# Side-chain substitutions in a minibinder for an HxlR family regulator

The target was an HxlR family transcriptional regulator from Flavobacteriaceae.

Target sequence: MSLIGTKWKPLILFHLLEGGLRSGVLQKKILGISNKMFTQTVRELEKDGLITRTVFPVVPPKVEYRLSPRGKSLEAILRSLDKWGLEDCKK

Starting minibinder: SNAEIISKLLRLLRRMKKDPKERREAAEEFLEILRELINAQGNPENKEKLEEVKKRVKKNDKPEDEKELIKSLIMLFFDVAIDLIAKKENQ

Here is the predicted structure of the unmutated complex.
Amino acid sequence: MSLIGTKWKPLILFHLLEGGLRSGVLQKKILGISNKMFTQTVRELEKDGLITRTVFPVVPPKVEYRLSPRGKSLEAILRSLDKWGLEDCKK
Amino acid sequence: SNAEIISKLLRLLRRMKKDPKERREAAEEFLEILRELINAQGNPENKEKLEEVKKRVKKNDKPEDEKELIKSLIMLFFDVAIDLIAKKENQ
């Protein structure tokens, strides 16, 4: 369903409110998201200027996502949407 | 201010969830506020989404349709909030 597919952006941003997360950790916090949808969504959020992506030069490479200052300005909205409607969208 | 508008929108969402008798009236008020924001932004994609959601508000004749209406309102709200925060520039 198209509306359910668009819910991934607020869910990703919500989980980054507490700080940056490793790519795999972030993906695991979002129940039901595929690798393809996760990759597409973080790419869109980066293009929107809402998150930043950092690659650490270790083996294997670590990728971390973090809210930009603009992404952080969504905090009140994200916390209210989580409390209200994101769980209802799981059906 | 934007903060006051956002707070009002969040209160309307809570009213829609808690009180079925107020749900339609709250949804209509919520949608009117979003319409004003969308018109000020000038984003044609959000204008198109607004028209789709308006049809759901007028068509809403079953309880299960109300849940889908609320989901549509939440996602439109998030899209409008992104547009407000990301600014119109390519940042």

All structures and all effects of sequence changes were inferred by computational prediction, not measured.

## p.Lys71Phe

The p.Lys71Phe mutant showed greatly improved predicted binding. Lys71, on binder helix 4, had touched only target Cys89, whereas phenylalanine also reached Thr6, Leu86 and Lys91. A broad nonpolar ring probably covered this surface better than a charged, flexible chain. The mutant became the parent sequence, the best design so far and the basis for further substitutions.

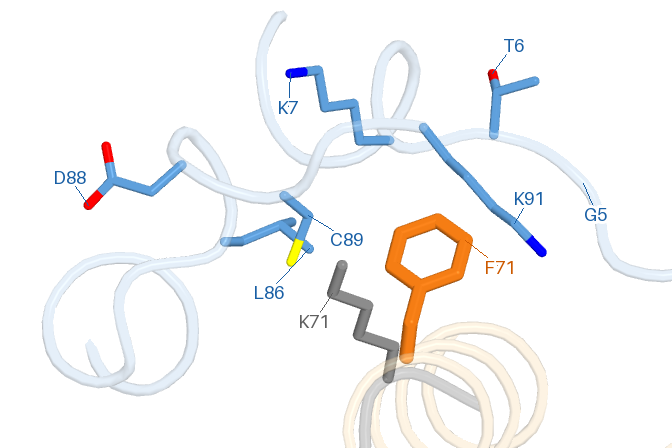
Binder p.Lys71Phe, with the old side chain gray, the new one orange, and target residues including Thr6, Leu86, Cys89 and Lys91 blue. The close-ups each come from a single predicted structure, whose polar contacts are dashed; some don't hold up in repeat predictions, and the text doesn't count them.

## p.Lys17Phe and p.Ile85Trp

Judged against the parent sequence, p.Lys17Phe with p.Ile85Trp greatly diminished predicted binding. Lys17, on helix 1, had hydrogen-bonded to the backbone of target Trp84, which phenylalanine cannot do. Ile85, on helix 4, had rested against target Arg70, Ser73 and Leu74. The mutant could not be placed reliably on the target, so its contacts and each substitution's share of the loss remained unknown.

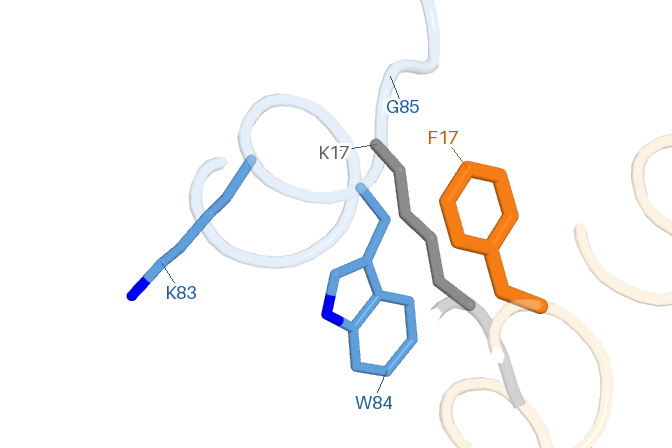
Binder p.Lys17Phe beside target Lys83, Trp84 and Gly85.

## p.Lys17Glu, p.Asp19Glu and p.Lys88Glu

With p.Lys17Glu, p.Asp19Glu and p.Lys88Glu, modelled binding improved greatly over the parent sequence. The binder settled into a different position, where Glu17 hydrogen-bonded to target Ser80 and Trp84. Loop residue 19 still had no consistent partner, and Glu88, on helix 4, grazed target Arg70. Acidic side chains plausibly suited the nearby target Lys83 and Arg70, although no single substitution could be credited. All three were carried forward.

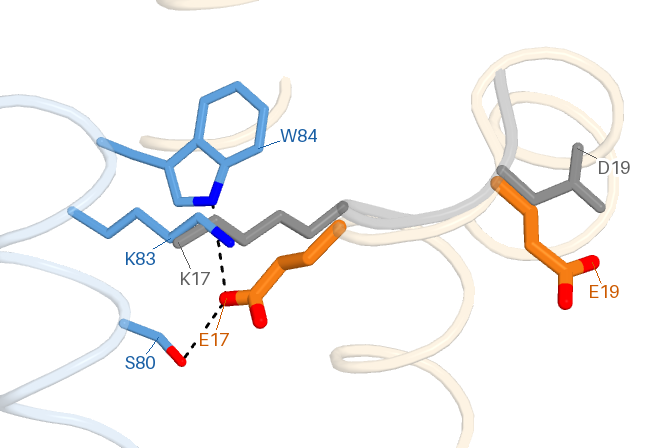
Binder p.Lys17Glu and p.Asp19Glu with target Ser80, Lys83 and Trp84, the old binder overlaid on the new pose.

## p.Ile74Leu

The predicted effect of p.Ile74Leu was a decrease in binding. Both isomers, on helix 4, contacted target Ser80, Leu81 and Trp84, although Ser80 lost its contacts with binder Leu13 and Glu17. Isoleucine's branching near the backbone may have fitted better, but the contacts gave no firm explanation. Ile74 was retained.

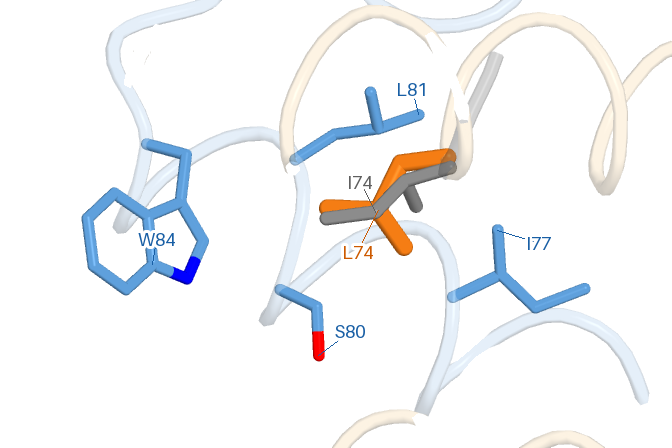
Binder p.Ile74Leu among target Ile77, Ser80, Leu81 and Trp84.

## p.Glu17Val, p.Ile74Trp and p.Ile85Tyr

The mutant carrying p.Glu17Val, p.Ile74Trp and p.Ile85Tyr showed sharply reduced predicted binding. Valine could not make the hydrogen bonds of Glu17. Trp74 reached target Pro10, Ile77 and Leu86 but left Trp84, while Tyr85 exchanged target Leu50 for Ser73. The binder moved, and its Lys67 and Ile70 also parted from target Trp84. The larger rings may have displaced a well-seated helix, but the three effects could not be separated.

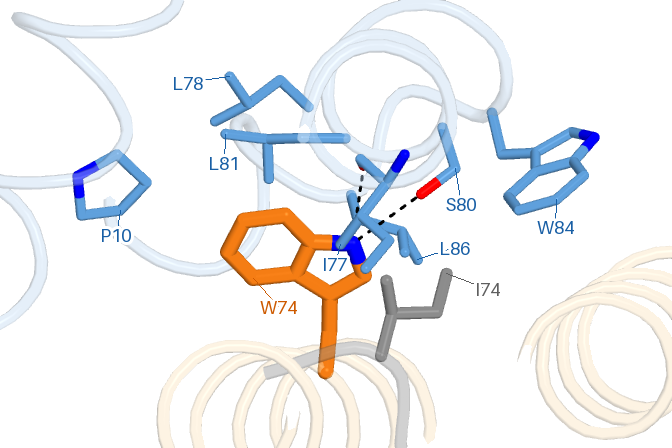
Binder p.Ile74Trp with target Pro10, Ile77, Ser80, Leu81, Trp84 and Leu86.

## p.Glu89Met

Against the parent sequence, p.Glu89Met conferred essentially no change in predicted binding. Glu89, at the end of helix 4, had formed a salt bridge with target Arg70; methionine lay against Arg70 and Gly49 instead. Either the new contact compensated or the ion pair contributed little. The parent sequence was kept.

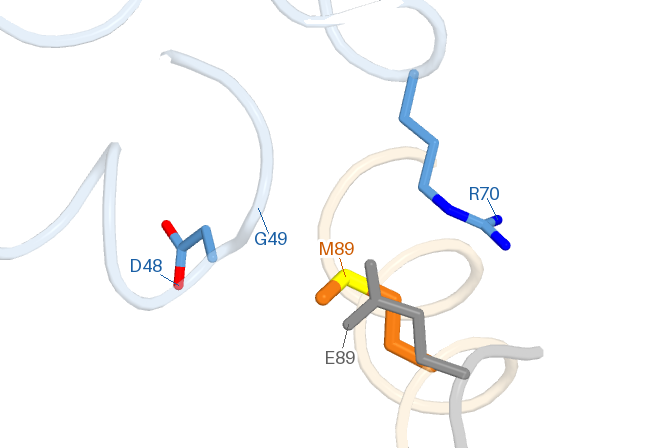
Binder p.Glu89Met near target Asp48, Gly49 and Arg70.

## p.Glu68Trp, p.Phe71Gly and p.Glu88Lys

With p.Glu68Trp, p.Phe71Gly and p.Glu88Lys, modelled binding deteriorated severely. Trp68 found no lasting replacement for the salt bridge to target Lys91, and Lys88 lost the marginal contact with target Arg70. Phe71 had by now spanned target Lys7, Leu81, Trp84, Gly85 and Leu86, whereas glycine only brushed Leu81. Removing the ring, and placing flexible glycine in a helix, were likely causes, though neither was isolated.

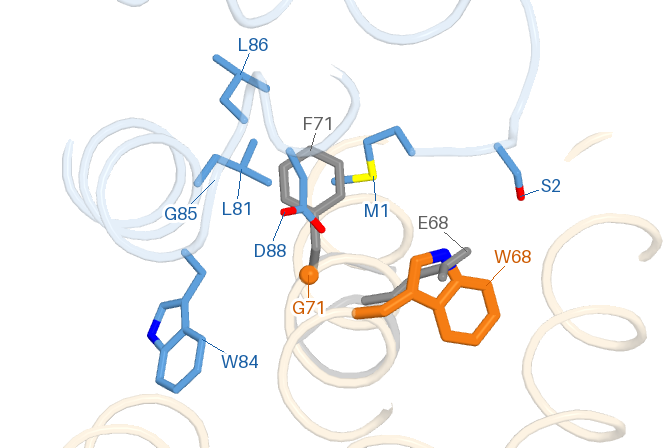
Binder p.Phe71Gly and p.Glu68Trp near target Leu81, Trp84, Gly85, Leu86 and Asp88.

## p.Leu50His

The predicted change in binding for p.Leu50His was negligible. Neither side chain at this helix 3 position engaged the target consistently, which probably explained the tolerance. Binder Leu13 lost contact with target Ser80 at no evident cost. The substitution was not adopted.

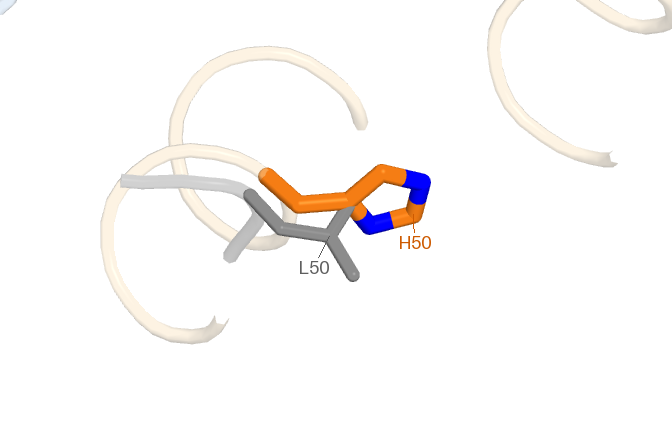
Binder p.Leu50His, with no target residue close enough to be drawn.

## p.Lys67Phe and p.Glu88Leu

The mutant combining p.Lys67Phe and p.Glu88Leu showed reduced predicted binding. On helix 4, Phe67 kept lysine's contact with target Trp84 but could not form its salt bridge to target Asp88. Leu88 no longer approached target Arg70, and binder Glu17 lost its hydrogen bond to Trp84. The pair did not reveal which loss mattered.

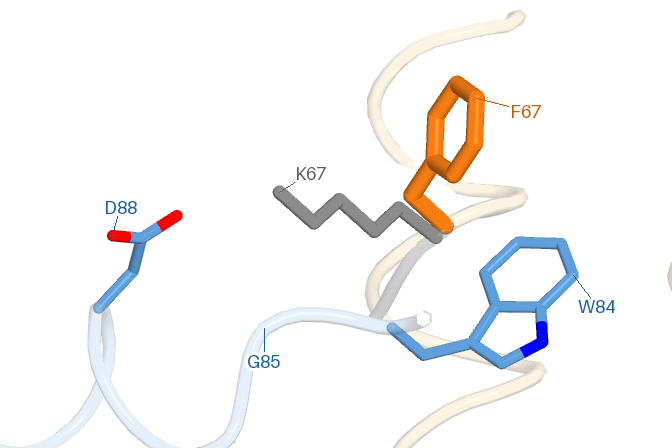
Binder p.Lys67Phe beside target Trp84, Gly85 and Asp88.

## p.Lys67Ala

Judged against the parent sequence, p.Lys67Ala left predicted binding about the same, and it was not carried forward. Alanine still touched target Trp84 but gave up the salt bridge to Asp88. That bridge therefore seemed dispensable, suggesting that the preceding decline arose from the ring at position 67, from Leu88, or from both.

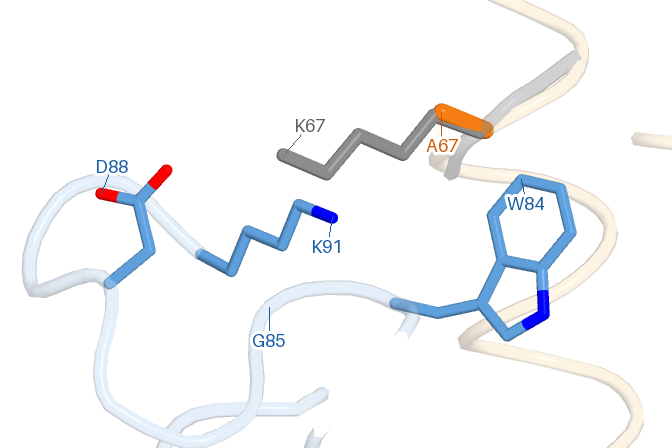
Binder p.Lys67Ala near target Trp84, Gly85, Asp88 and Lys91.

## p.Phe71Met

With p.Phe71Met, modelled binding held steady. Methionine preserved contact with target Trp84, Gly85 and Leu86, and exchanged Lys7 and Leu81 for Met1 and Cys89. The site apparently called for nonpolar bulk, which did not have to be aromatic. Phe71 remained in the parent sequence.

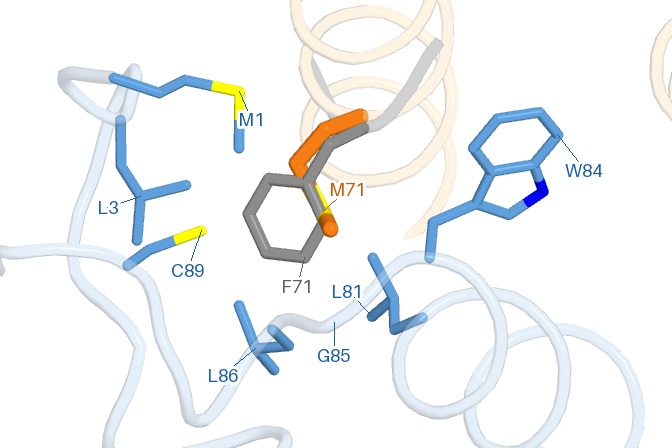
Binder p.Phe71Met among target Met1, Leu81, Trp84, Gly85, Leu86 and Cys89.

## p.Glu89Gln

The predicted effect of p.Glu89Gln on binding was neutral. The uncharged amide gave up the salt bridge to target Arg70 and hydrogen-bonded to the backbone of target Gly49. Together with the methionine mutant, this suggested that position 89 did not need a charge. Glu89 was retained.

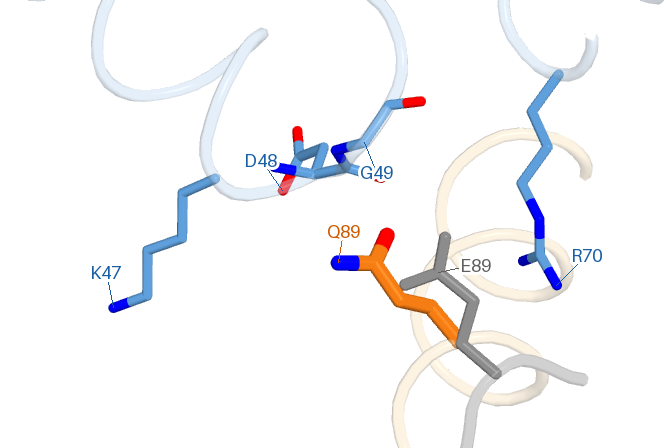
Binder p.Glu89Gln near target Lys47, Asp48, Gly49 and Arg70.

## p.Phe77Leu and p.Ile82Val

The mutant with p.Phe77Leu and p.Ile82Val showed essentially unchanged predicted binding and was not adopted. These smaller helix 4 residues kept their target partners, Ile77 and Leu50 respectively, so modest nonpolar side chains seemed sufficient. Target Ser80 lost its contacts with binder Leu13 and Glu17, as it had with p.Ile74Leu, making those losses a doubtful explanation for that earlier decline.

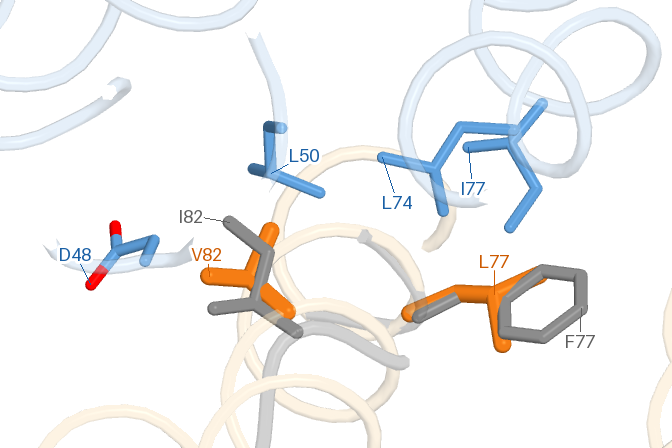
Binder p.Ile82Val and p.Phe77Leu with target Asp48, Leu50, Leu74 and Ile77.

## p.Phe78Ile

Relative to the parent sequence, p.Phe78Ile greatly diminished predicted binding. Phe78, on helix 4, had lain among target Lys9, Pro10, Leu13, Ile77 and Leu78. Isoleucine gained Leu81 but reached neither Lys9 nor Leu13, and binder Glu17 lost both hydrogen bonds. This single substitution implied that hydrophobicity alone was insufficient: the pocket probably needed the ring's length and flat shape.

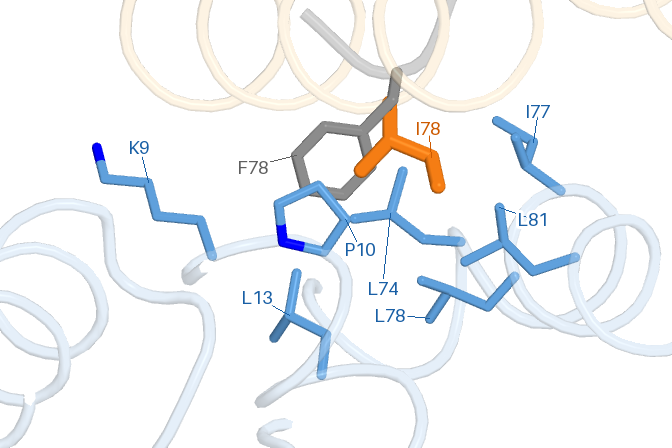
Binder p.Phe78Ile among target Lys9, Pro10, Leu13, Ile77, Leu78 and Leu81.

## p.Leu10Gly and p.Arg23Gln

With p.Leu10Gly and p.Arg23Gln, modelled binding fell far below that of the parent sequence. Glycine removed the contact between helix 1 and target Ala76, while position 23, on helix 2, only skimmed target Trp84 before and after. Lost nonpolar contact and a less stable helix made Gly10 the likelier cause, although it was not tested alone.

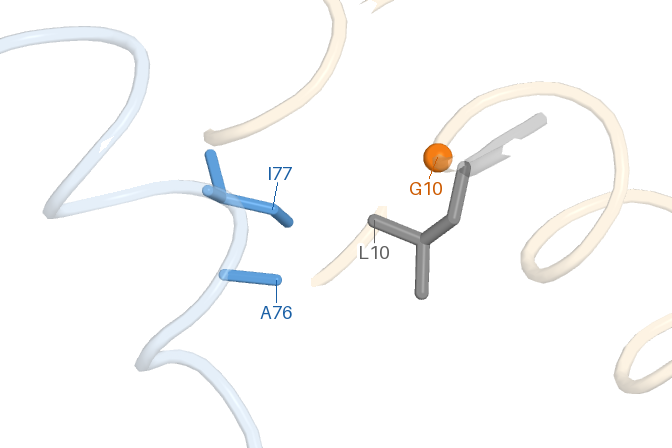
Binder p.Leu10Gly opposite target Ala76 and Ile77.

## p.Lys67Tyr and p.Phe71Ala

The predicted result of p.Lys67Tyr with p.Phe71Ala was a large decrease in binding. Tyr67 touched target Trp84 without pairing with Asp88, Ala71 scarcely reached target Leu81 and Trp84, and binder Glu17 lost both hydrogen bonds. As alanine favors helices, the result was consistent with a need for bulk at position 71, though the ring at 67 may also have contributed.

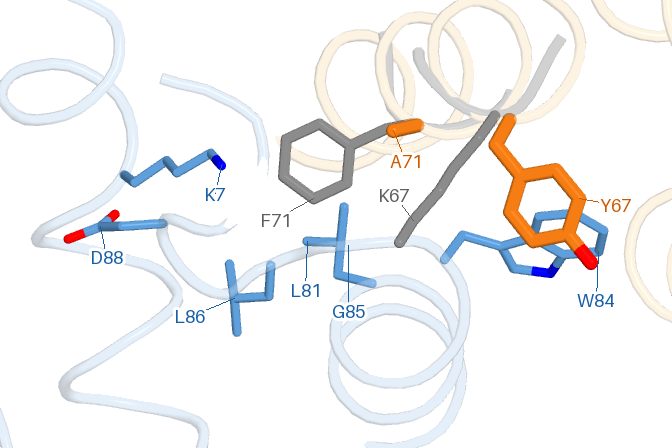
Binder p.Phe71Ala and p.Lys67Tyr near target Lys7, Leu81, Trp84, Leu86 and Asp88.

## p.Asn46Phe and p.Ser72Glu

The mutant carrying p.Asn46Phe and p.Ser72Glu showed improved predicted binding. Asn46, on helix 3, had lacked a regular partner, but phenylalanine met target Ile4, as did neighboring binder Glu45. Position 72, on helix 4, stayed clear of the target. Binder Arg23 gained contact with target Trp84, while Glu17 lost its hydrogen bond there. Covering the nonpolar Ile4 plausibly explained the gain, although Glu72 could have helped indirectly. Both substitutions entered the parent sequence.

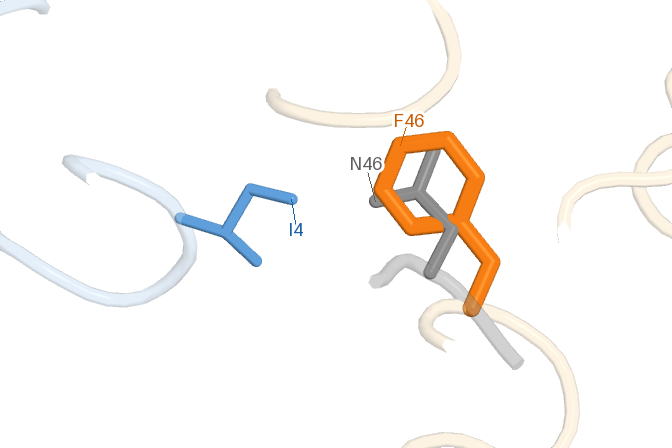
Binder p.Asn46Phe beside target Ile4.

## p.Ile74Leu in the updated parent sequence

Judged against this parent sequence, p.Ile74Leu again diminished predicted binding. Leucine kept the contacts with target Ser80, Leu81 and Trp84, and none was lost elsewhere. The contacts thus left the decline unexplained, but its recurrence suggested a preference for isoleucine's shape.

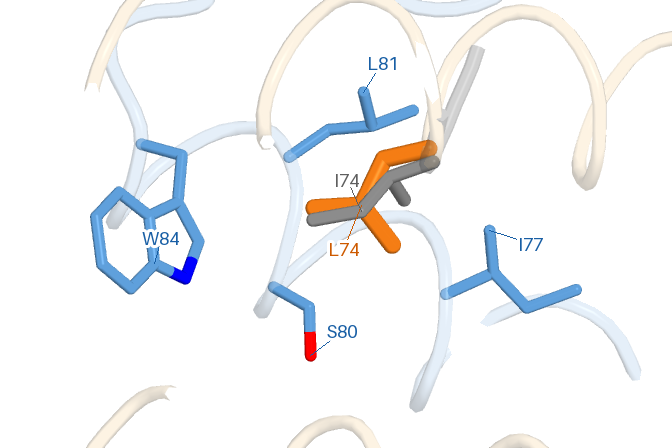
Binder p.Ile74Leu in the updated parent sequence, with target Ile77, Ser80, Leu81 and Trp84.

## The final design

The best design carried p.Lys17Glu, p.Asp19Glu, p.Asn46Phe, p.Lys71Phe, p.Ser72Glu and p.Lys88Glu. Its interface was modelled with confidence, and its predicted binding far exceeded that of the starting minibinder.

Final sequence: SNAEIISKLLRLLRRMEKEPKERREAAEEFLEILRELINAQGNPEFKEKLEEVKKRVKKNDKPEDEKELIFELIMLFFDVAIDLIAKEENQ

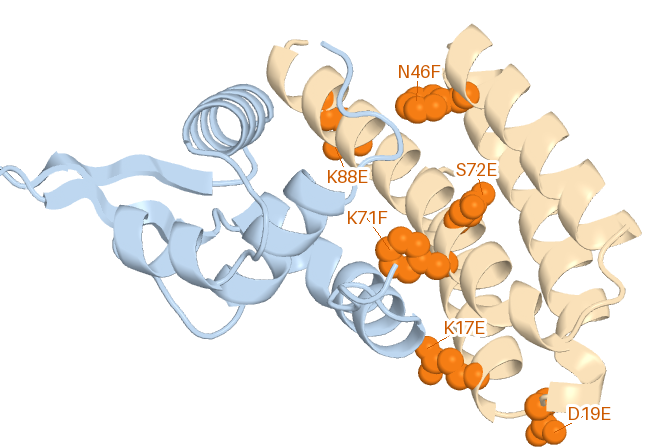
The final complex, with the target pale blue, the binder pale orange, and side chains that differ from the start as orange spheres.

## What the predictions favored

The predictions favored a nonpolar face on binder helix 4. It carried phenylalanine at 78, between target Pro10, Leu13 and Leu78; phenylalanine or methionine at 71, against target Trp84 to Leu86; and isoleucine at 74, beside target Leu81 and Trp84. Smaller nonpolar residues sufficed at 77 and 82.

Around this core, the favored design placed Leu10 against target Ala76, Phe46 against Ile4, and Ile85 against Leu50, Arg70 and Leu74. Binder Glu17 and Glu88 formed salt bridges with target Lys83 and Arg70, respectively. Support for these five choices came only from combined substitutions. The salt bridges from binder positions 67 and 89 were individually dispensable.

The clearest substitutions to avoid were isoleucine at 78 and leucine at 74. In combinations, the predictions also disfavored glycine or alanine at 71, glycine at 10, nonpolar residues at 17, and large rings at 67, 74 or 85.